User: My target is a DUF3224 domain-containing protein from Planctomycetota, possibly just one domain of it.

Target: MRIQCEGWWQQEFLGKQAMEPLSLDFRDGAISGSGRDVVGPFTMTGMIREGSVAIDKQYVGQHSARYLGQFDGEGSMQGTWHIGTMTGPWMIYLRGKNAAGADVADVRIVGE

Starting nanobody: EVQLVESGGGLVQAGGSLRLSCAASGFTGSIIFMTWYRQAPGKEREWVAAILSSGTINYADSVKGRFTISRDNSKNTVYLQMNSLKPEDTAVYYCNVLPAIGRGRADQYWGQGTQVTVSS

The two are predicted to dock like this:
């Protein structure tokens, strides 16, 4: 199930930084996708298992960040990101965006 | 091994200028960001200015219009031009960098600090 998401991460001197666009595919507990933020384009690969979220965010041709957190069962995930000893918060909303609006009911099954 | 060499600190009168430098070496990829922090006696360390590999620059409000951060990628060096210095700018200034260290890894490194003292 592919979802256009809204997300952000926060870092001390950069403040809150949007991930726009952010497109994630959820299949059998696996997460894959891509997006862009102030650092550049990235891919995401990861897992949801029993509400726990772990994502490897790979900036294309650059470094990676590890996103660890929880899915709330209602369409949001949040936690802490890590680049070595550097860390900060993140959040991703699974709100699928189209002209007709997202099917929020479909996003609840990504945690199953 | 990543190494940072800071320089340019010293004693200056209020209204004066100093230029800090931080040269980074011992890495194989680009430096993702370079940041100056400072810590005054009895205070918590605070960020001052940051520059990303993309060229994005941020300043703390207390230094906007007076301080300018820049980088020279050919030398892997970040600079902090400090103008219109005030006694409240007195602090140890620290360089912090996030280099890519190969195979997709990165981590941050701190310099030893350079003292800036602004007399009234």
């Amino acid at each position: 199930m592919r979802i256009q998401c809204e997300g952000w991460w926060q870092q001390e001197f950069l403040g809150k930084q949007a991930m726009e666009p952010l497109s994630l595919d959820f299949r059998d507990g696996a997460i894959s996708g891509s997006g862009r933020d102030v650092v550049g384009p990235f891919t995401m690969t990861g897992m949801i298992r029993e509400g726990s979220v772990a994502i490897d965010k790979q900036y294309v041709g650059q470094h990676s960040a590890r996103y660890l957190g929880q899915f709330d069962g209602e369409g949001s995930m949040q936690g802490t990101w890590h680049i070595g000893t550097m860390t900060g918060p993140w959040m991703i909303y699974l709100r699928g965006k189209n002209a007709a609006g997202a099917d929020v009911a479909d996003v609840r099954i990504v945690g199953e | 091994e990543v190494q940072l060499v800071e320089s340019g600190g010293g004693l200056v009168q209020a209204g004066g200028s100093l230029r800090l430098s931080c040269a980074a070496s011992g890495f194989t990829g680009s430096i993702i960001f370079m940041t100056w922090y400072r810590q005054a006696p009895g205070k918590e360390r605070e960020w001052v200015a940051a520059i990303l590999s993309s060229g994005t620059i941020n300043y703390a409000d207390s230094v906007k219009g007076r301080f300018t951060i820049s980088r020279d990628n050919s030398k892997n060096t970040v600079y902090l031009q400090m103008n219109s210095l005030k006694p409240e700018d007195t602090a140890v200034y620290y360089c912090n960098v996030l280099p890519a260290i190969g195979r997709g890894r990165a981590d941050q490194y701190w310099g030893q600090g350079t003292q800036v003292t602004v007399s009234s």

Where does the nanobody sit?

Advisor: It covers strands and loops around the target's hydrophobic F13, L14, I83 and M86 and polar E12, H63 and T85. Numbering runs sequentially along each chain, not by an antibody scheme. All structures and binding effects here are predictions and may be mistaken.

User: The first step mutates the binder's CDR1: I to K at position 32 and T to S at position 35. I32 rests on target H63, and T35 on target F13. What happens?

Advisor: Computed binding goes down. No reliable pose emerges, so the new contacts are unknown, but serine may cover target F13 less well.

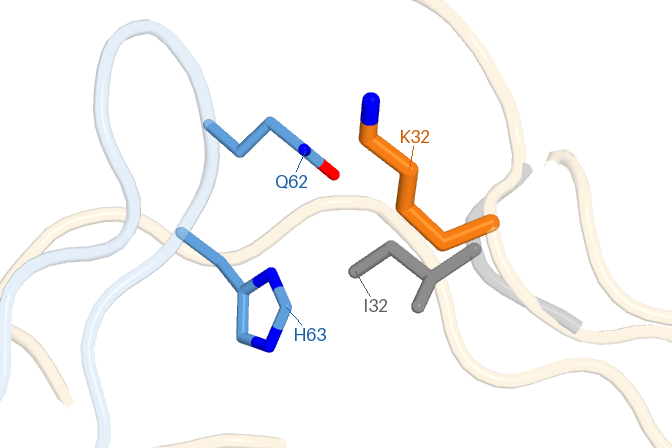
I to K at position 32, overlaid on the parent pose near target Q62 and H63, with the old side chain gray, the new orange and target residues blue. Dashes in these pictures mark polar contacts in a single prediction; the text goes by what most predictions agree on, which may be fewer bonds.

User: What about T to F at position 35, against target F13, with N to V at position 58 in CDR2, where asparagine hydrogen-bonds to that residue's backbone?

Advisor: The pair is predicted to be damaging, and its placement is uncertain. Valine's side chain cannot make that bond, and phenylalanine may crowd the site.

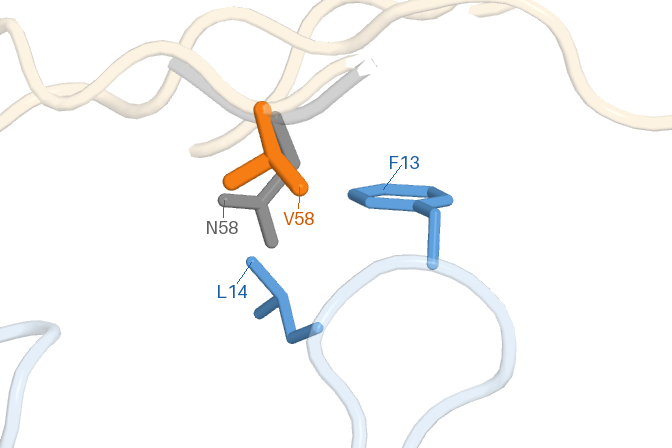
N to V at position 58, overlaid on the parent pose beside target F13 and L14.

User: Next come I to Y at position 32, L to G at position 52 and T to S at position 56. The originals meet target H63, L14 and, faintly, V38, respectively.

Advisor: Computed binding drops, with no dependable pose. Glycine probably removes hydrophobic cover that CDR2 gives target L14.

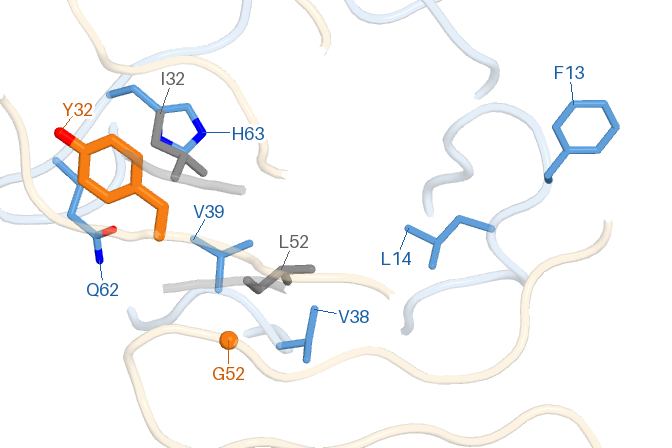
I to Y at position 32 and L to G at position 52, with target L14, V38 and H63.

User: Suppose T to S at position 35, on target F13, accompanies G to L at position 104, a CDR3 glycine whose backbone hydrogen-bonds to target S64?

Advisor: This step is predicted to be damaging. Its contacts are unresolved, though bulky leucine might distort the loop.

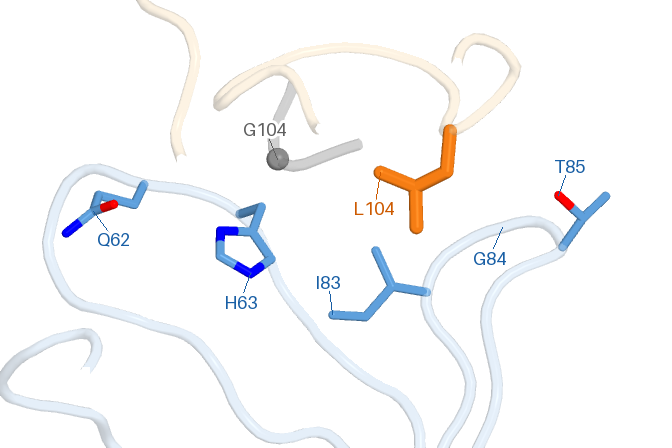
G to L at position 104, overlaid on the parent pose near target Q62, H63 and G84.

User: And N to Y at position 58 with D to N at position 107? Binder N58 bonds to target F13's backbone, while D107 lies against target G84 and hydrogen-bonds to T85.

Advisor: Computed binding falls, and no clear pose remains. Tyrosine may be too long for the backbone bond, and asparagine may accept hydrogen bonds less well than charged aspartate.

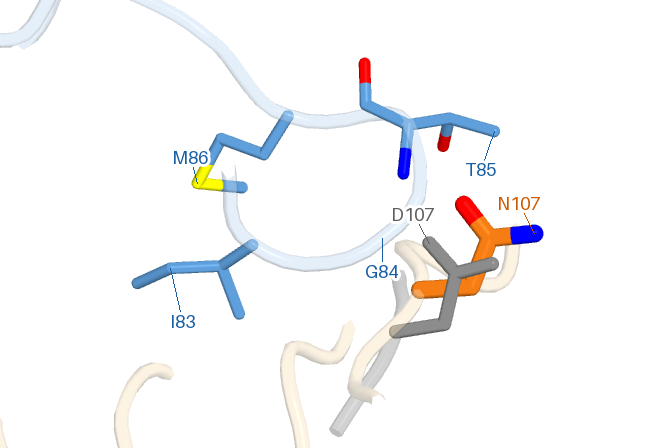
D to N at position 107, overlaid on the parent pose by target G84 and T85.

User: Consider I to P at position 32, L to P at position 52 and S to L at position 54. The first two contact target H63 and L14; the serine grazes target V38.

Advisor: These mutations are predicted to be damaging. The geometry is uncertain, but prolines restrict the backbone and could reshape CDR1 and CDR2.

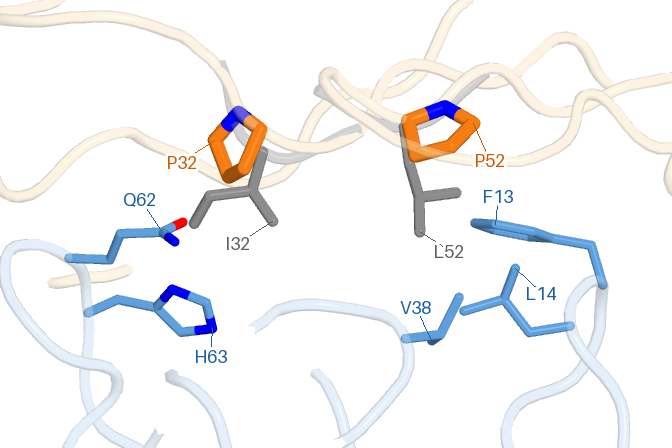
I to P at position 32 and L to P at position 52, overlaid on the parent pose near target L14 and H63.

User: How about S to V at position 54, at the edge of target V38, and G to D at position 104, bonded to target S64?

Advisor: Computed binding declines, without a trustworthy pose. Aspartate might bring a charge that is costly to bury.

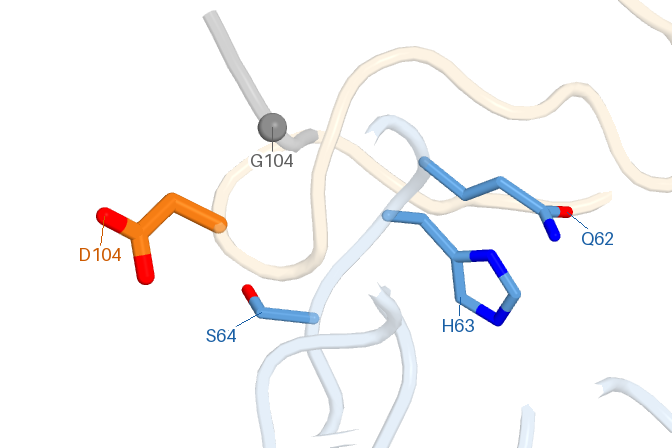
G to D at position 104, overlaid on the parent pose beside target Q62, H63 and S64.

User: What of T to V at position 35, on target F13, and S to N at position 53, which brushes target Q62?

Advisor: Computed binding goes up, and this becomes the parent sequence. Binder V35 still meets target F13, and N53 only skims target Q62. Valine replaces threonine's hydroxyl with a methyl, plausibly suiting the aromatic ring, though either mutation could be responsible.

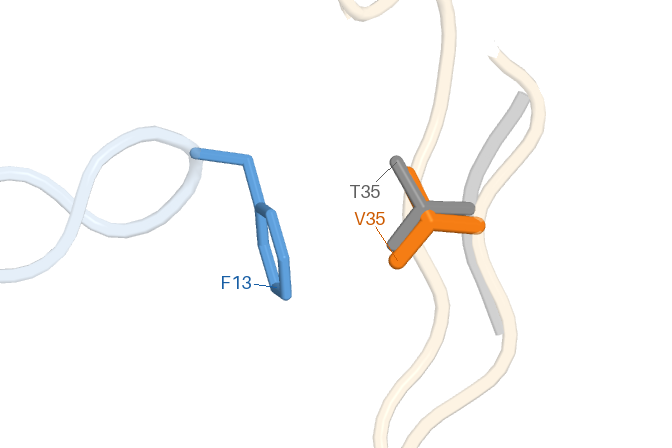
T to V at position 35, with target F13.

User: Now take F to L at position 33 and L to Y at position 52. Binder F33 lies against target F13 and M86, and L52 against target L14.

Advisor: The step is predicted to be severely damaging. No pose is convincing, but leucine may fit worse than a flat ring, and tyrosine may crowd target L14.

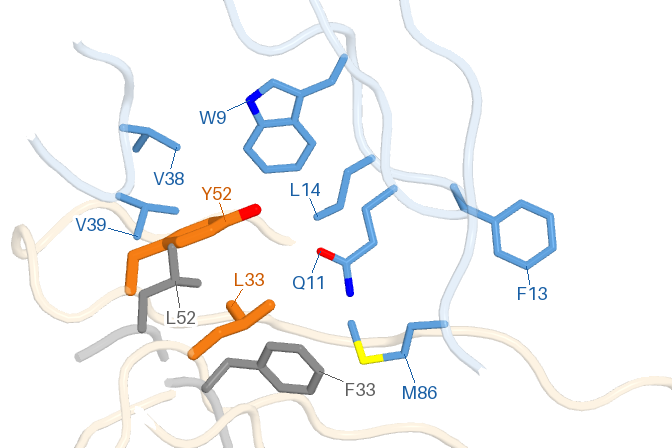
L to Y at position 52 and F to L at position 33, with target F13, L14 and M86.

User: What if F to L at position 33 comes with I to L at position 32 and D to S at position 107? The old side chains touch target F13 and M86, H63, and G84 and T85, respectively.

Advisor: Computed binding goes down sharply, leaving the contacts unknown. Losing both the ring and the carboxylate could weaken separate parts of the interface.

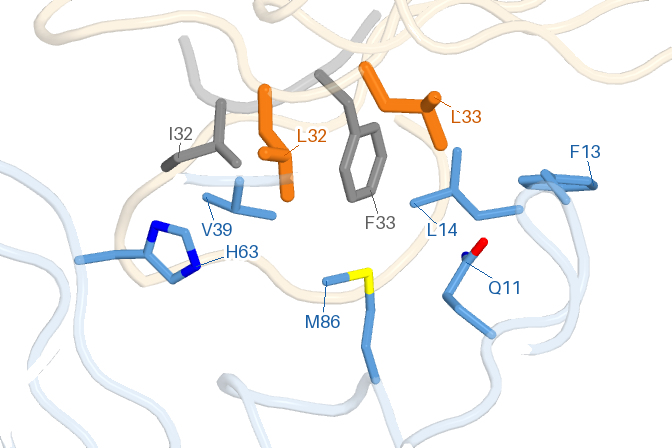
F to L at position 33 and I to L at position 32, with target F13, H63 and M86.

User: Try I to L at position 32, F to I at position 33 and A to G at position 106. Binder I32 and A106 touch target H63, A106 also shares a backbone hydrogen bond with target G84, and F33 meets target F13 and M86.

Advisor: This is predicted to be very damaging, with no settled pose. Ring loss is again a suspect, and glycine may loosen CDR3.

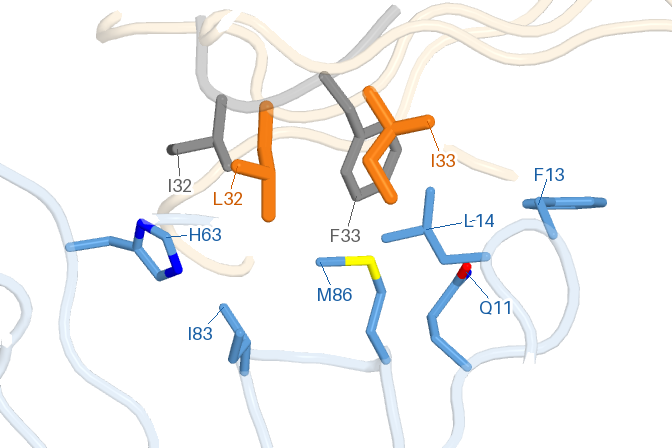
I to L at position 32 and F to I at position 33, near target F13, H63 and M86.

User: And I to V at position 32, L to S at position 52 and D to G at position 107, which contact target H63, L14 and the G84–T85 loop?

Advisor: Computed binding falls steeply. The binder cannot be placed reliably; all three side chains shrink, probably sacrificing packing and hydrogen bonds.

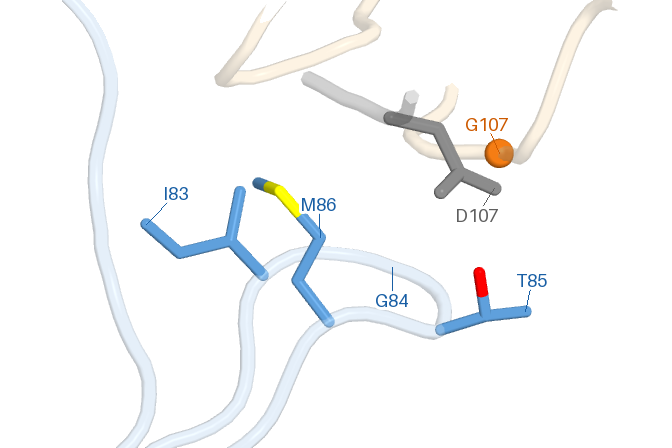
D to G at position 107, with target I83 through M86.

User: What follows from V to T at position 35, on target F13, with S to G at position 54, lightly touching target V38?

Advisor: Computed binding goes down. Binder T35 retains the contact with target F13, while G54 has no lasting partner. That fits a nonpolar preference at position 35, although glycine's flexibility could also matter.

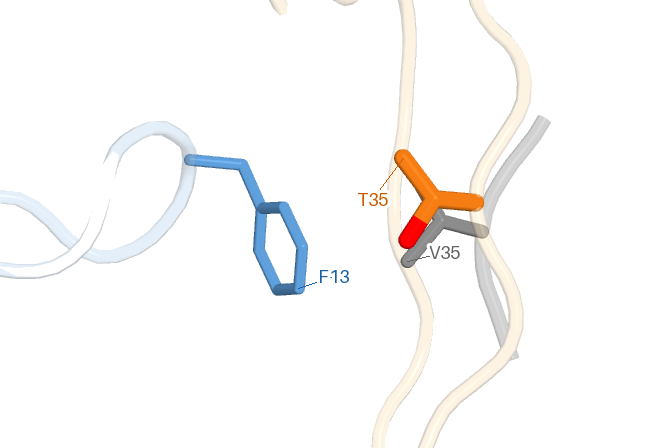
V to T at position 35, beside target F13.

User: Next are F to I at position 33, L to V at position 98 and G to A at position 104. Binder F33 covers target F13 and M86, L98 in CDR3 covers target I83 and M86, and G104 bonds to target S64.

Advisor: Together they are predicted to be highly damaging. The pose is unclear, but smaller side chains at positions 33 and 98 may leave target M86 exposed.

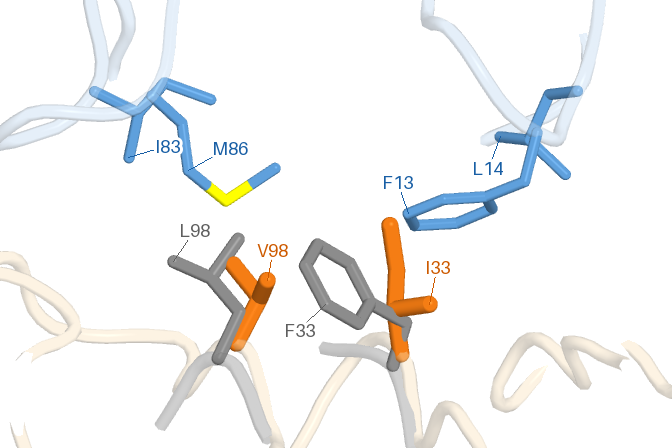
F to I at position 33 and L to V at position 98, with target F13, I83 and M86.

User: How about I to S at position 32, F to Y at position 33 and G to A at position 104? Their current target partners are H63, then F13 and M86, then S64.

Advisor: This is predicted to be strongly advantageous and becomes the parent sequence. Binder S32 touches target H63 and hydrogen-bonds to its backbone and side chain. Y33 keeps the packing on target F13 and M86, while A104 has no steady contact. The new polar bonds, with the ring preserved, may outweigh the lost bonds to target S64, though no mutation is tested alone.

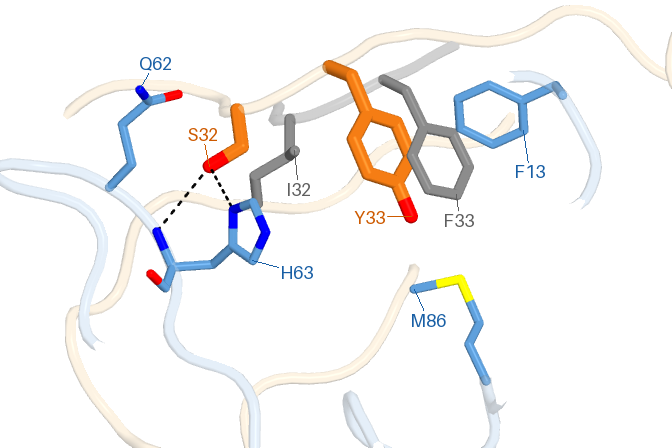
I to S at position 32 and F to Y at position 33, with target F13, H63 and M86.

User: What about A to T at position 106 and D to H at position 107? The originals hydrogen-bond to the backbones of target G84 and T85, respectively.

Advisor: Computed binding decreases. Binder T106 leans on target H63 without the backbone bond, H107 has no stable contact, and L98 loses target M86. The larger residues probably shift CDR3 off this loop.

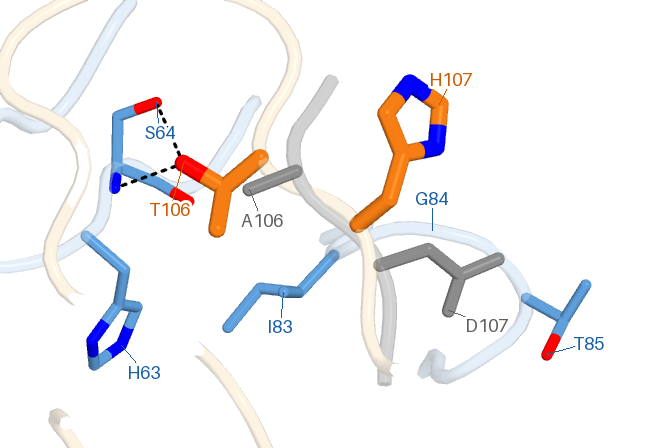
A to T at position 106 and D to H at position 107, with target H63, G84 and T85.

User: And S to E at position 54 with T to I at position 56? Binder S54 grazes target V38, while T56 now sits against it.

Advisor: Computed binding drops greatly, with no reliable contacts to explain why. Added charge or bulk may fit poorly beside that nonpolar valine.

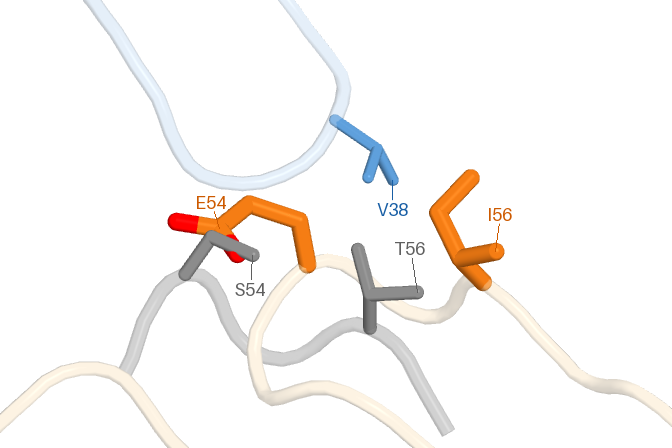
T to I at position 56 and S to E at position 54, with target V38.

User: Consider Y to Q at position 33, L to P at position 98 and G to R at position 102. Binder Y33 meets target F13 and M86, L98 meets target H63, I83 and M86, and G102 skims target Q58 and Q62.

Advisor: The combination is predicted to be severely damaging, and its pose is undetermined. It likely strips away central hydrophobic packing, while proline may bend CDR3.

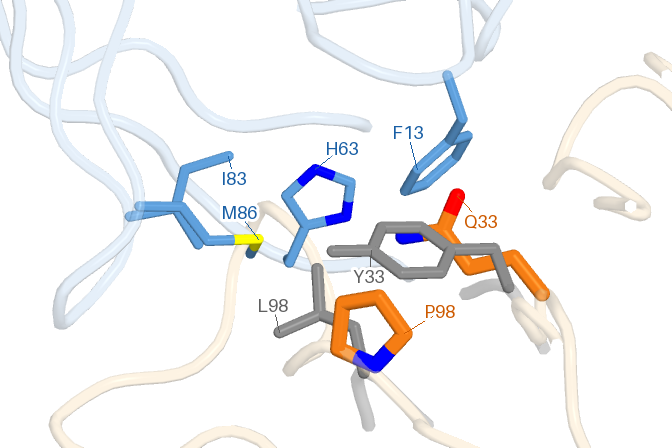
L to P at position 98 and Y to Q at position 33, overlaid on the parent pose near target F13, I83 and M86.

User: Which design comes out best overall?

Advisor: The one carrying I to S at position 32, F to Y at position 33, T to V at position 35, S to N at position 53 and G to A at position 104. Its computed binding is far above the start's, with moderate confidence in the modelled interface.

Its sequence: EVQLVESGGGLVQAGGSLRLSCAASGFTGSISYMVWYRQAPGKEREWVAAILNSGTINYADSVKGRFTISRDNSKNTVYLQMNSLKPEDTAVYYCNVLPAIGRARADQYWGQGTQVTVSS

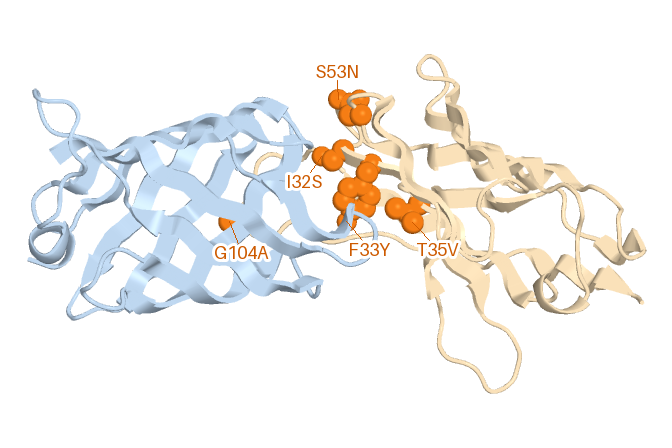
The final complex, with the target pale blue, the binder pale orange and side chains that differ from the start as orange spheres.

User: What does this target want from a binder?

Advisor: The predictions favor hydrophobic cover for target F13, L14, I83 and M86: an aromatic ring at binder position 33, valine at 35, and leucines at 52 and 98. Around that, they favor hydrogen bonds from binder S32 to target H63, and from binder N58, A106 and D107 to the backbones of target F13, G84 and T85. The binder's framework Y37 and W47 contact target E12 but are never varied.

The predictions argue against losing the ring at position 33, replacing D107, shrinking the leucines, putting prolines at contact positions, or adding bulk near target V38. Because every step combines mutations, each single-position preference remains an inference.